# Substitutions in a minibinder against a Knr4/Smi1-like domain-containing protein

The target is a Knr4/Smi1-like domain-containing protein.

Target sequence: MWREQVSQISKIREKRNRKLNLPTNENELSRFRKSVLEKFGEDVLPQQYYEFLQTVNGIEFNGLKIYGIDQKFLDTKPINQVDSFFDSNETWDSIKDEDELVFFGDSDIAWYCYNVSKKSFVELDKPSGEHMETFCDFDTMLESAFSVALS

Starting binder sequence: MTRREAKLEYKRANADEMRRRVRAALRGIVRKGRENGKSAAEIAVLLRRAHRSLPAEMGYGPILQEVLDELARDS

This is the structural model for those sequences.
């Protein structure tokens, strides 16, 4: 699914000698998940996001950023300084008007997030916050985001 | 026309509303930063990060500067 799109991005990056970030390891993820539980009171993040992190710790391509885990959770500095989950959610905290949102990525025209109250993954127009698309799961949202970036 | 180009065209047609939303978002970053005990310098980093993430073609730099000036006056 999006793994093929990540492979496409990796191949494009290799032509310019720019490698993608390494996947997170289990210890790094354990530290991150502890902070998620502490912040939200429960492990609210989709398993599919953890699977993404175990494939690549965040990715940036053509203005699209899909967040990796923050550097404080990592054993070593990442190859690329991609926007990170907690820092980015802090940046966009003011966008959370009436709905609780969890942000997983953004581009120059859109936010990609989970609406907690509606239990749905959404694409929101940036900066208006206007709803653009709903996705059934994290994987489908990520496919759509990568499709835009790769087109 | 790409989807991105179509969205940018819509934003240009609604530029006043887009500017109002950007200003509100940046001011929200200041408000939340203060609630969380961040220094003016820390908040400025967040503001610049948010601005960098917006389409450069839309020219939101003056709004960023307006909010930075407000932040500096209040610190």
């Amino acid at each position: 699914m999006w793994r093929e799109q990540v492979s496409q991005i990796s191949k494009i990056r290799e032509k310019r000698n720019r490698k993608l970030n390494l996947p997170t390891n289990e210890n790094e993820l354990s530290r991150f998940r502890k902070s998620v539980l502490e912040k939200f009171g429960e492990d609210v993040l989709p398993q599919q996001y953890y699977e993404f992190l175990q494939t690549v710790n965040g990715i940036e391509f053509n203005g699209l950023k899909i967040y990796g885990i923050d550097q404080k959770f990592l054993d070593t500095k990442p190859i690329n300084q991609v926007d990170s989950f907690f820092d980015s959610n802090e940046t966009w905290d003011s966008i959370k008007d009436e709905d609780e949102l969890v942000f997983f990525g953004d581009s120059d025209i859109a936010w990609y997030c989970y609406n907690v109250s509606k239990k749905s993954f959404v694409e929101l127009d940036k900066p208006s916050g206007e709803h653009m698309e709903t996705f059934c799961d994290f994987d489908t949202m990520l496919e759509s985001a990568f499709s835009v970036a790769l087109s | 026309m790409t989807r991105r180009e179509a969205k940018l065209e819509y934003k240009r047609a609604n530029a006043d509303e887009m500017r109002r939303r950007v200003r509100a978002a940046l001011r929200g970053i200041v408000r939340k930063g203060r609630e969380n005990g961040k220094s003016a310098a820390e908040i400025a980093v967040l503001l610049r990060r948010a601005h960098r993430s917006l389409p450069a073609e839309m020219g939101y730099g003056p709004i960023l500067q307006e909010v930075l000036d407000e932040l500096a006056r209040d610190s």

All structures and binding changes described here are computational predictions, not experimental observations.

## Helices 1 to 3 and the adjoining loop

Variant K7L/G28N shows a predicted loss of affinity against the starting design. On binder helix 1, K7 lies against target I109 and M132, whereas leucine reaches only M132. On helix 2, N28 makes fuller contact with target S94 than glycine does, which may not offset the loss. The starting design remains the current lead.

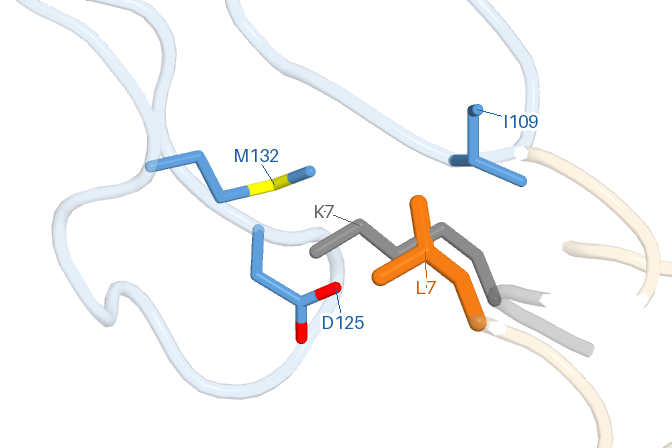
K7L with target I109, D125 and M132; close-ups show the old side chain in gray, the new in orange and target residues in blue. Dashes in these pictures mark polar contacts in a single prediction; the text goes by what most predictions agree on, which may be fewer bonds.

Relative to the current lead, G28T/K32Q/L46Y/P55Y greatly reduces predicted binding. In the lead, binder K32 rests on target D93 and S94, and binder P55 on target D108, while G28 and L46 only graze the target. The variant cannot be placed reliably, so no contact can be blamed.

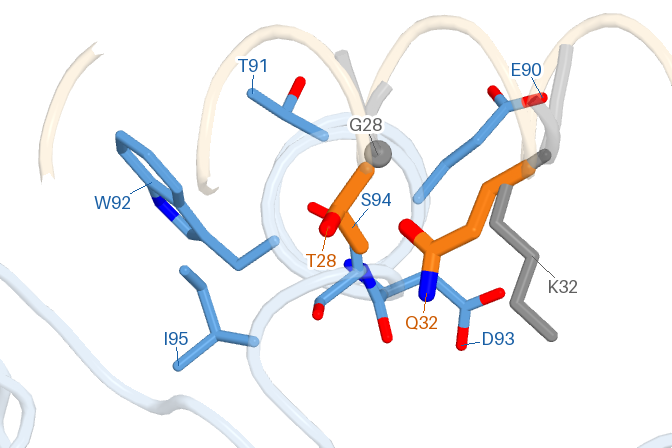
K32Q and G28T, overlaid on the lead's pose, with target E90 to I95.

R4L/N36R/R49Y/A50E is expected to cost a great deal of affinity. It removes binder R4, which forms a salt bridge with target D108, and puts a charge where the small binder A50 meets target W92. Either could be damaging, but the variant has no dependable pose to check. Binder N36 and R49 make little or no contact in the lead.

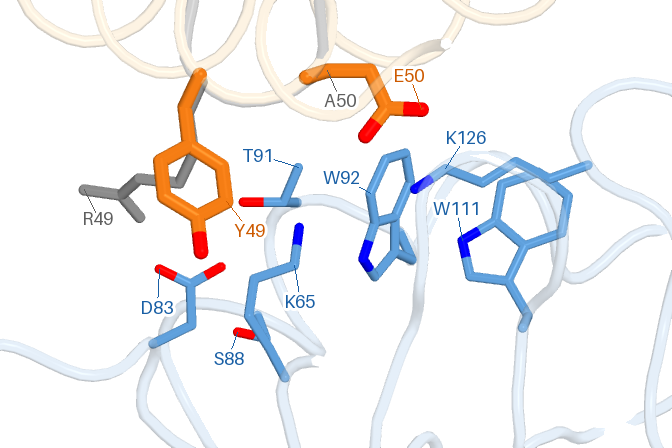
A50E and R49Y, overlaid on the lead's pose, near target K65, T91 and W92.

For R4A/K11R/M18R/R49K, modelled binding is much lower. Again no trustworthy complex emerges. Alanine cannot replace the binder's R4 salt bridge, and two other contact positions change: binder K11, which engages target I109, D125 and the K126 backbone, and binder M18, which covers target P127.

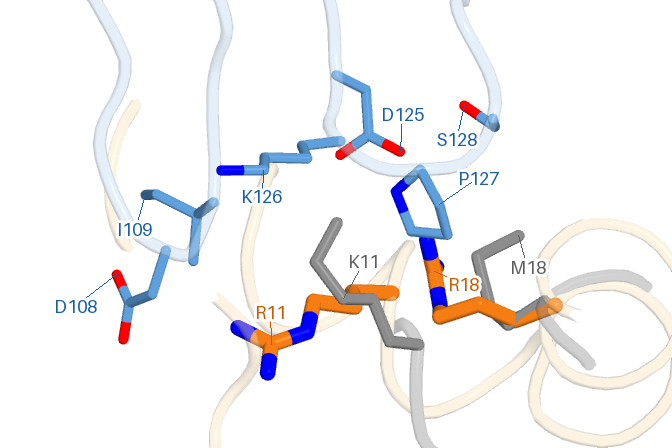
K11R and M18R, overlaid on the lead's pose, near target I109, D125, K126 and P127.

With R3E/K11R/I29V, predicted affinity worsens sharply. Binder R11 keeps the lysine's contacts, and V29 stays as peripheral as isoleucine. The likeliest cause is charge reversal at binder position 3, where salt bridges to target E123 and E133 give way to a carboxylate close to E123.

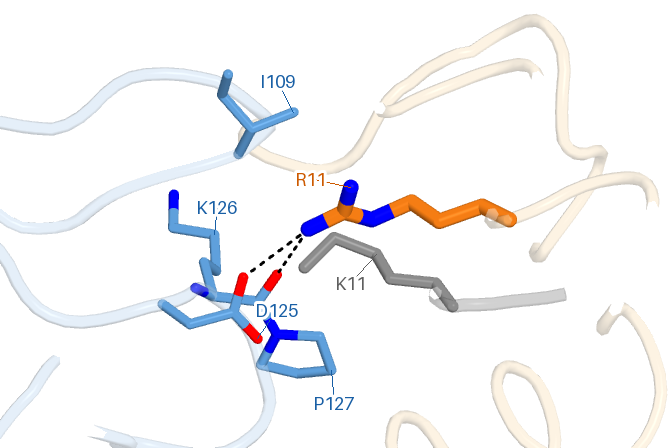
K11R with target I109, D125, K126 and P127.

Variant R3Y/A25L/G28Q/L54Y gives a predicted gain in affinity and becomes the current lead. Binder A25 offers only a backbone hydrogen bond to target S94, whereas leucine reaches a hydrophobic group of target residues, W92, I95 and W111. Binder Y3 trades its salt bridges for a hydrogen bond to target E123 and packing against I109 and V148. Binder Q28 settles against target S94 and hydrogen-bonds to D97, and binder Y54 extends from target K126 to P127. Binder K7 also gains a salt bridge to target D125. Added nonpolar burial plausibly helps, although no substitution is isolated.

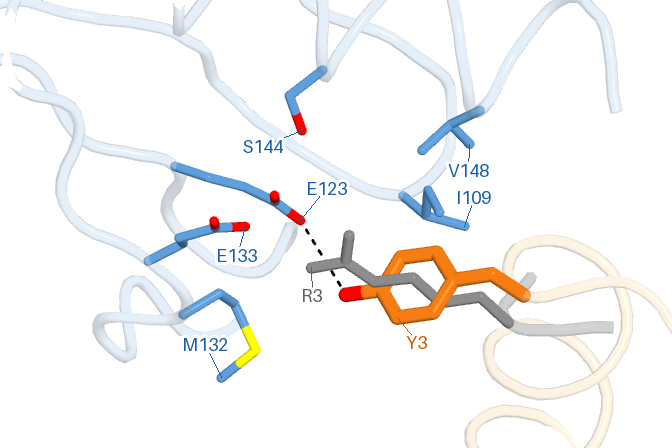
R3Y with target I109, E123, E133 and V148.

The effect of K7Y/Q28L/K32W/S53D is to reduce computed binding severely. Binder S53 sits against target W92 and hydrogen-bonds twice to K126, but aspartate holds no stable contact. Binder Y7 replaces the salt bridge to target D125 with a hydrogen bond, and L28 loses the bond to target D97. Binder W32 adds contact with target D93, apparently too little to compensate.

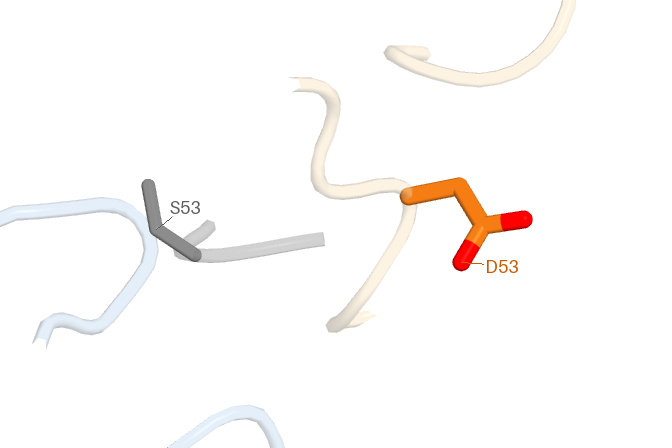
S53D, with the earlier binder overlaid on the new pose and no target residue near enough to draw.

Y3K/I29Q/R49H/P55N is predicted to bring a large loss of affinity. The binder shifts: its K3 meets target H131 and M132 instead of I109, E123 and V148, and its H49 meets target D83 instead of pairing with D87 and E90. Binder Q29 moves from target S94 to the T91 backbone, and N55 loses target D108. Binder R4 and K7 also change acidic partners, suggesting that new salt bridges need not substitute for the original ones.

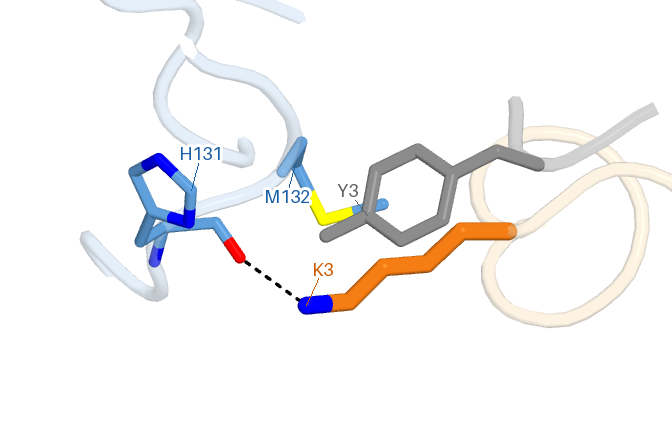
Y3K with target H131 and M132, the earlier binder overlaid on the new pose.

For I29Q/R49Y/A50L/S53M, predicted binding is far lower. The design gives up binder R49's salt bridges to target D87 and E90, removes the S53 hydroxyl, and enlarges two small residues facing target W92. Crowding is a reasonable inference, but the variant's placement is too uncertain to confirm it.

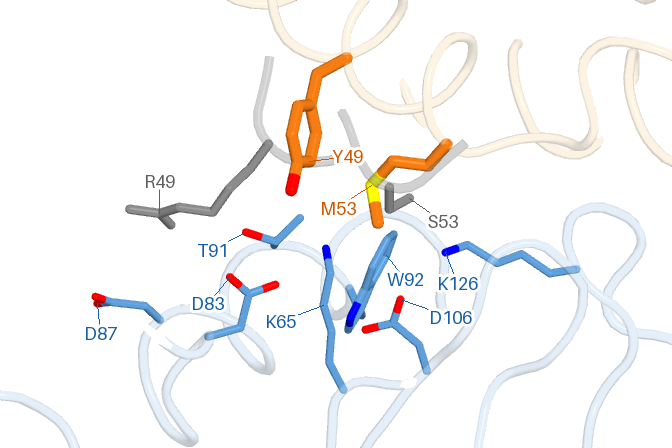
S53M and R49Y with target D87, T91, W92 and K126.

## Around target P127

With R4N/K11R/M18F, modelled affinity declines. Binder N4 only brushes the surface where arginine pairs with target D108. Binder R11 adds a hydrogen bond to the target D108 backbone but lacks the D125 salt bridge, and F18 makes less contact with target P127 than methionine does. Any of these losses may contribute, and the lead is unchanged.

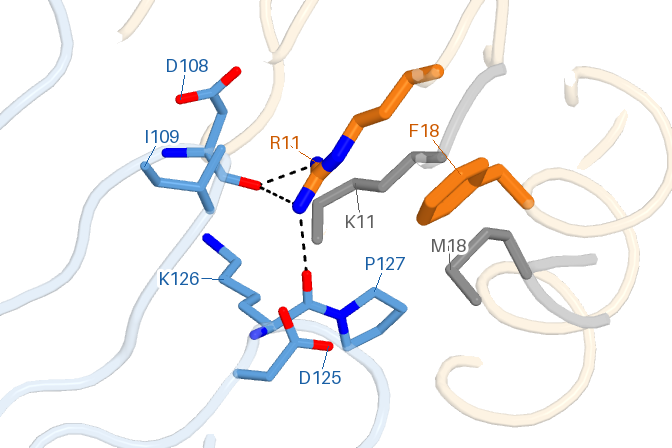
K11R and M18F with target D108, I109, D125, K126 and P127.

Variant R21L/R31A shows a predicted affinity gain, and both substitutions are carried forward. Binder L21 keeps the arginine's packing against target P127 and S128 while giving up its hydrogen bond to the S128 backbone. A compact nonpolar side chain may suit the proline ring better. Binder position 31 has no lasting contact either way, but an indirect effect cannot be excluded. Elsewhere, binder L8 gains contact with target D108, and binder N36 a hydrogen bond to target D93.

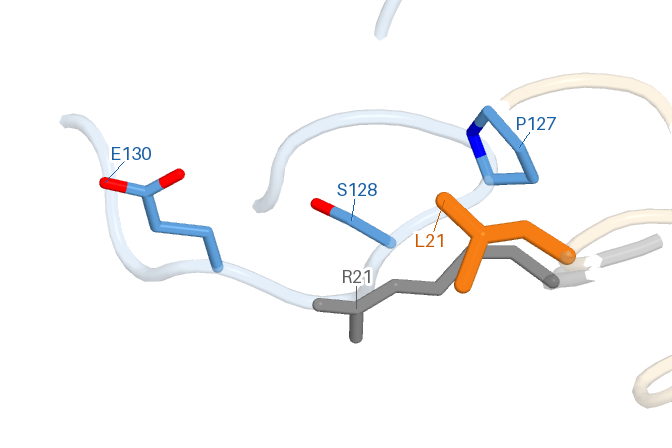
R21L with target P127, S128 and E130.

## Target W92, E123 and their surroundings

Compared with the current lead, R49E/S53E strongly reduces predicted binding. Binder E49 retains a hydrogen bond to target T91 but loses the salt bridge to D87. Binder E53 pairs with target K65, yet forfeits the hydrogen bonds to K126 and approaches D83 and D106. This acidic part of the target appears poorly suited to added carboxylates.

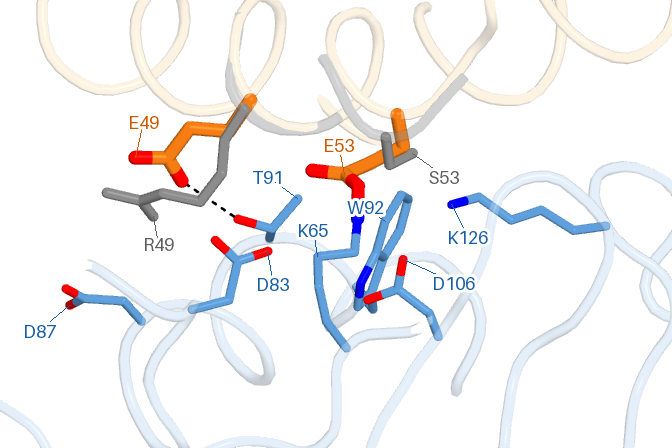
S53E and R49E with target K65, D83, D87, W92, D106 and K126.

Y3R/K11M/Q28G is expected to make no real difference to affinity, so the lead stands. Binder R3 forms a salt bridge with target E123 in place of the tyrosine's contacts. Binder M11 surrenders target I109, D125 and K126 and merely skims P127, while position 28 remains marginal. Either the K11 contacts matter less than they appear to, or the changes offset one another.

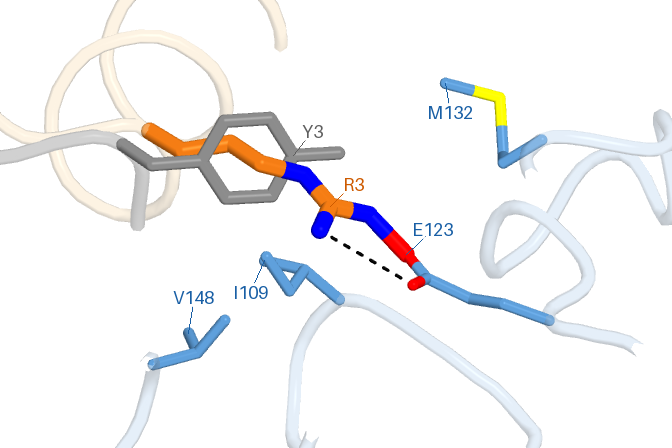
Y3R with target I109, E123, M132 and V148.

For I29Y/K32S, computed binding is much lower. Binder Y29 presses against target W92 and S94, where isoleucine makes only glancing contact nearby, but binder L25 loses target W111. The shorter S32 no longer reaches target D93, and binder N36 loses its bond to that residue. The added ring may disturb neighboring packing, although its effect cannot be separated from that of K32S.

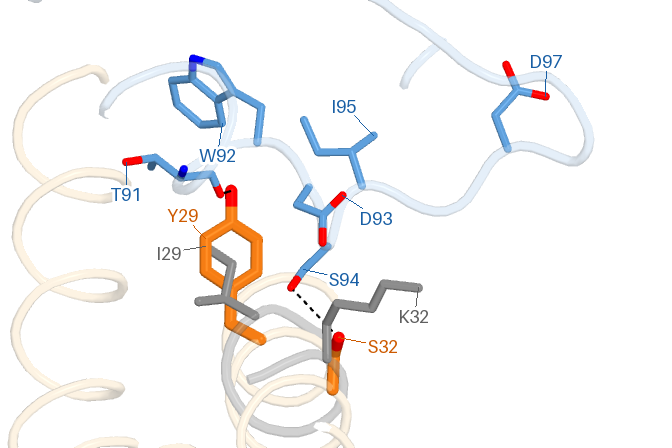
I29Y and K32S with target W92, D93, S94 and I95.

## The target loops at S94, D108 and K126

With L21S/I29L/Y54W, predicted affinity is maintained, and the lead is kept. Binder W54 adds target D108 to the tyrosine's contacts with K126 and P127. In exchange, binder S21 loses target S128, binder K32 and N36 lose target D93, and binder R49 loses its salt bridge. L29 stays at the rim of the interface. Gains and losses may roughly cancel.

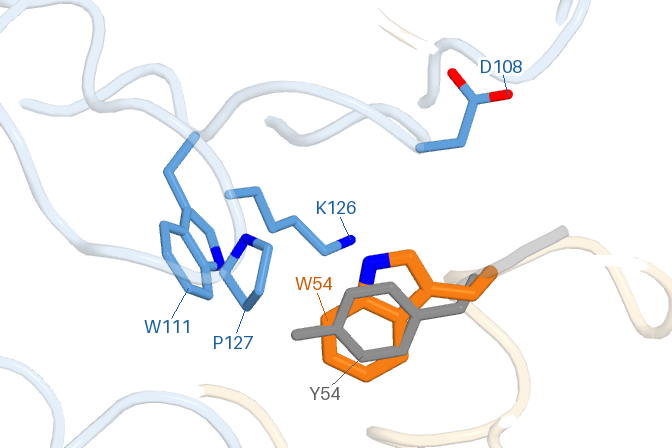
Y54W with target D108, W111, K126 and P127.

Variant R4E/S53P/P55D gives a large predicted loss of affinity. Binder E4 touches target V148 instead of D108 and I109, and neither P53 nor D55 stays in contact with the target. Two binder positions that face target D108 become acidic, and proline lacks the serine's hydrogen-bond donors, so repulsion and lost hydrogen bonding may both contribute.

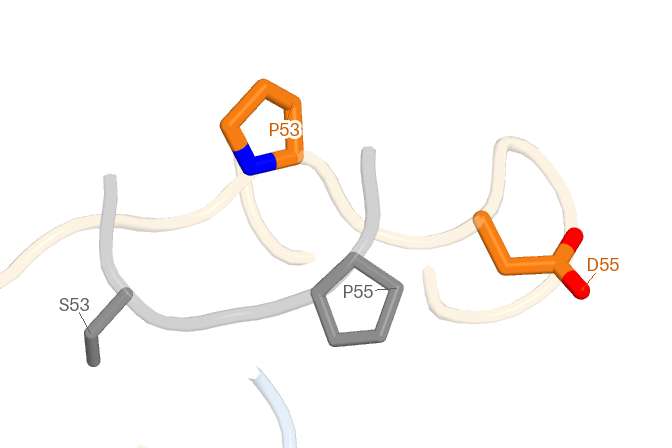
S53P and P55D, with the earlier binder overlaid on the new pose and no target residue near enough to draw.

Relative to the current lead, V22A/K32Y reduces modelled binding. Binder A22 scarcely reaches target P127, which valine covers, and binder M18 also loses that proline. Binder Y32 retains target D93 and S94 but has no positive charge. Binder Q28 gains a bond to the target S94 backbone as N36 loses its bond to target D93. Thinner packing around the proline is one plausible cause.

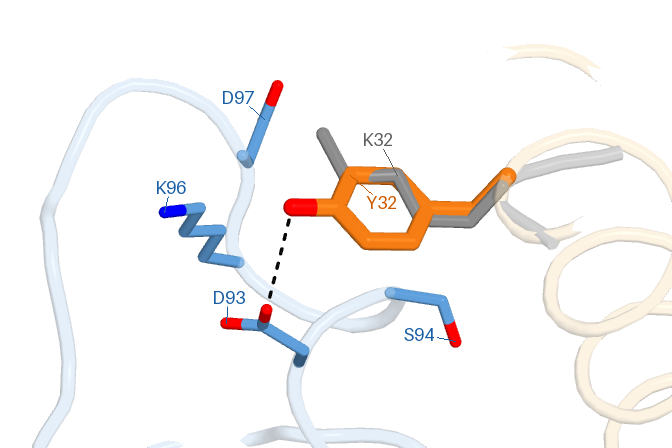
K32Y with target D93, S94, K96 and D97.

The prediction for K7R/I29V/R49H/Y54N is essentially unchanged affinity, and the design is not adopted. Binder R7 keeps the lysine's contacts and adds target M132, the I109 backbone and a salt bridge to E123. Binder H49 trades target D87 for D83 and S88, and V29 remains peripheral. Binder N54 barely reaches target K126, while S53 loses target W92 and one bond to K126 but gains one to D106. The richer helix 1 contacts may balance these losses.

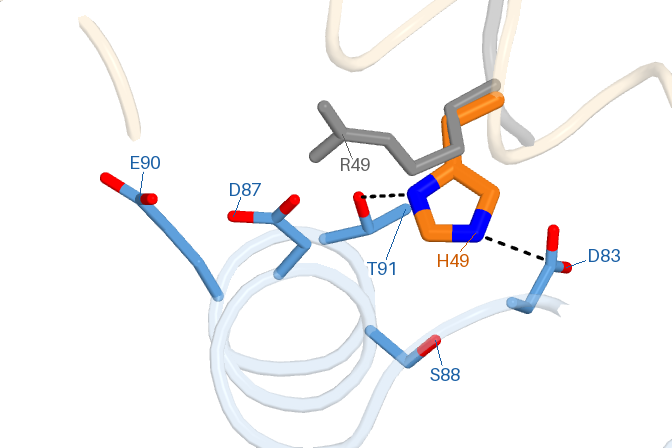
R49H with target D83, D87, S88, E90 and T91.

For Y3R/K11M/Y54L, predicted binding is higher, and the design becomes the current lead. Binder R3 again pairs with target E123, M11 again gives up the lysine's contacts, and L54 keeps target K126 but not P127. Binder K7 takes over the hydrogen bond to the target K126 backbone, and binder R4 adds packing against target D108. The neutral Y3R/K11M/Q28G design differs only at positions 28 and 54, implicating Q28, L54 or both. The contacts explain the gain incompletely, since binder L8 disengages and E57 approaches the like charge of target D108.

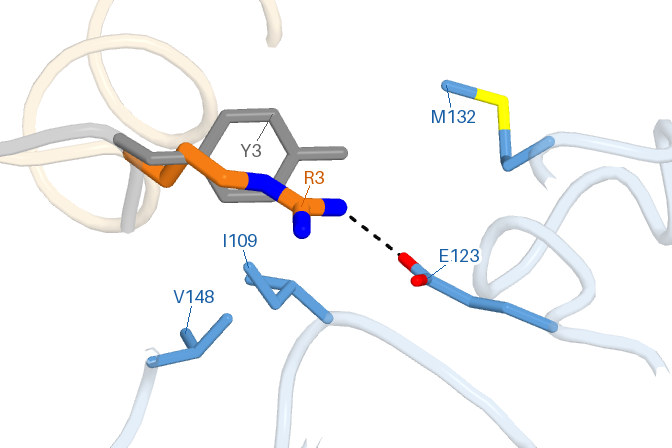
Y3R beside target I109, E123, M132 and V148.

## The whole interface

The best design overall is this last lead, which differs from the start by K11M/R21L/A25L/G28Q/R31A. It is predicted to bind far better than the start, and its interface is modelled with confidence.

Final binder sequence: MTRREAKLEYMRANADEMRRLVRALLRQIVAKGRENGKSAAEIAVLLRRAHRSLPAEMGYGPILQEVLDELARDS

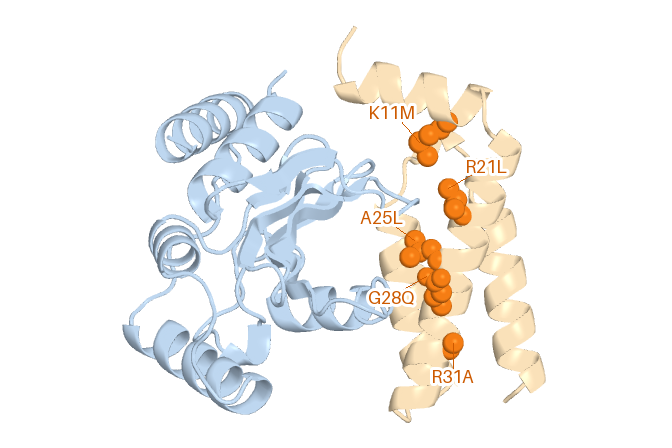
The final complex, with the target pale blue, the binder pale orange and side chains that differ from the start as orange spheres.

The predictions favor a basic face on binder helix 1, with R3, R4 and K7 paired to target E123, D108 and D125. Tyrosine is workable at position 3 and arginine at 7, and position 11 need not be charged. On helix 2 they favor aliphatic side chains: L21 and V22 over target P127, and L25 against target W92, I95 and W111. Binder K32 and N36 supply polar contacts to target D93, while binder K38 and R49 pair with target E90 and D87. Beside target W92, the binder fares best with a small A50 and with S53, which hydrogen-bonds to target K126. Binder L54 and P55 then rest on target K126 and D108.

The predictions disfavor acidic residues at binder positions 3, 4, 49, 50, 53 and 55, larger side chains at 50 and 53, and glutamine or tyrosine at 29. Every design that replaces binder R4, K32, A50, S53 or P55 fares worse, although always alongside other substitutions, so these residues are best retained even though their individual contributions are uncertain.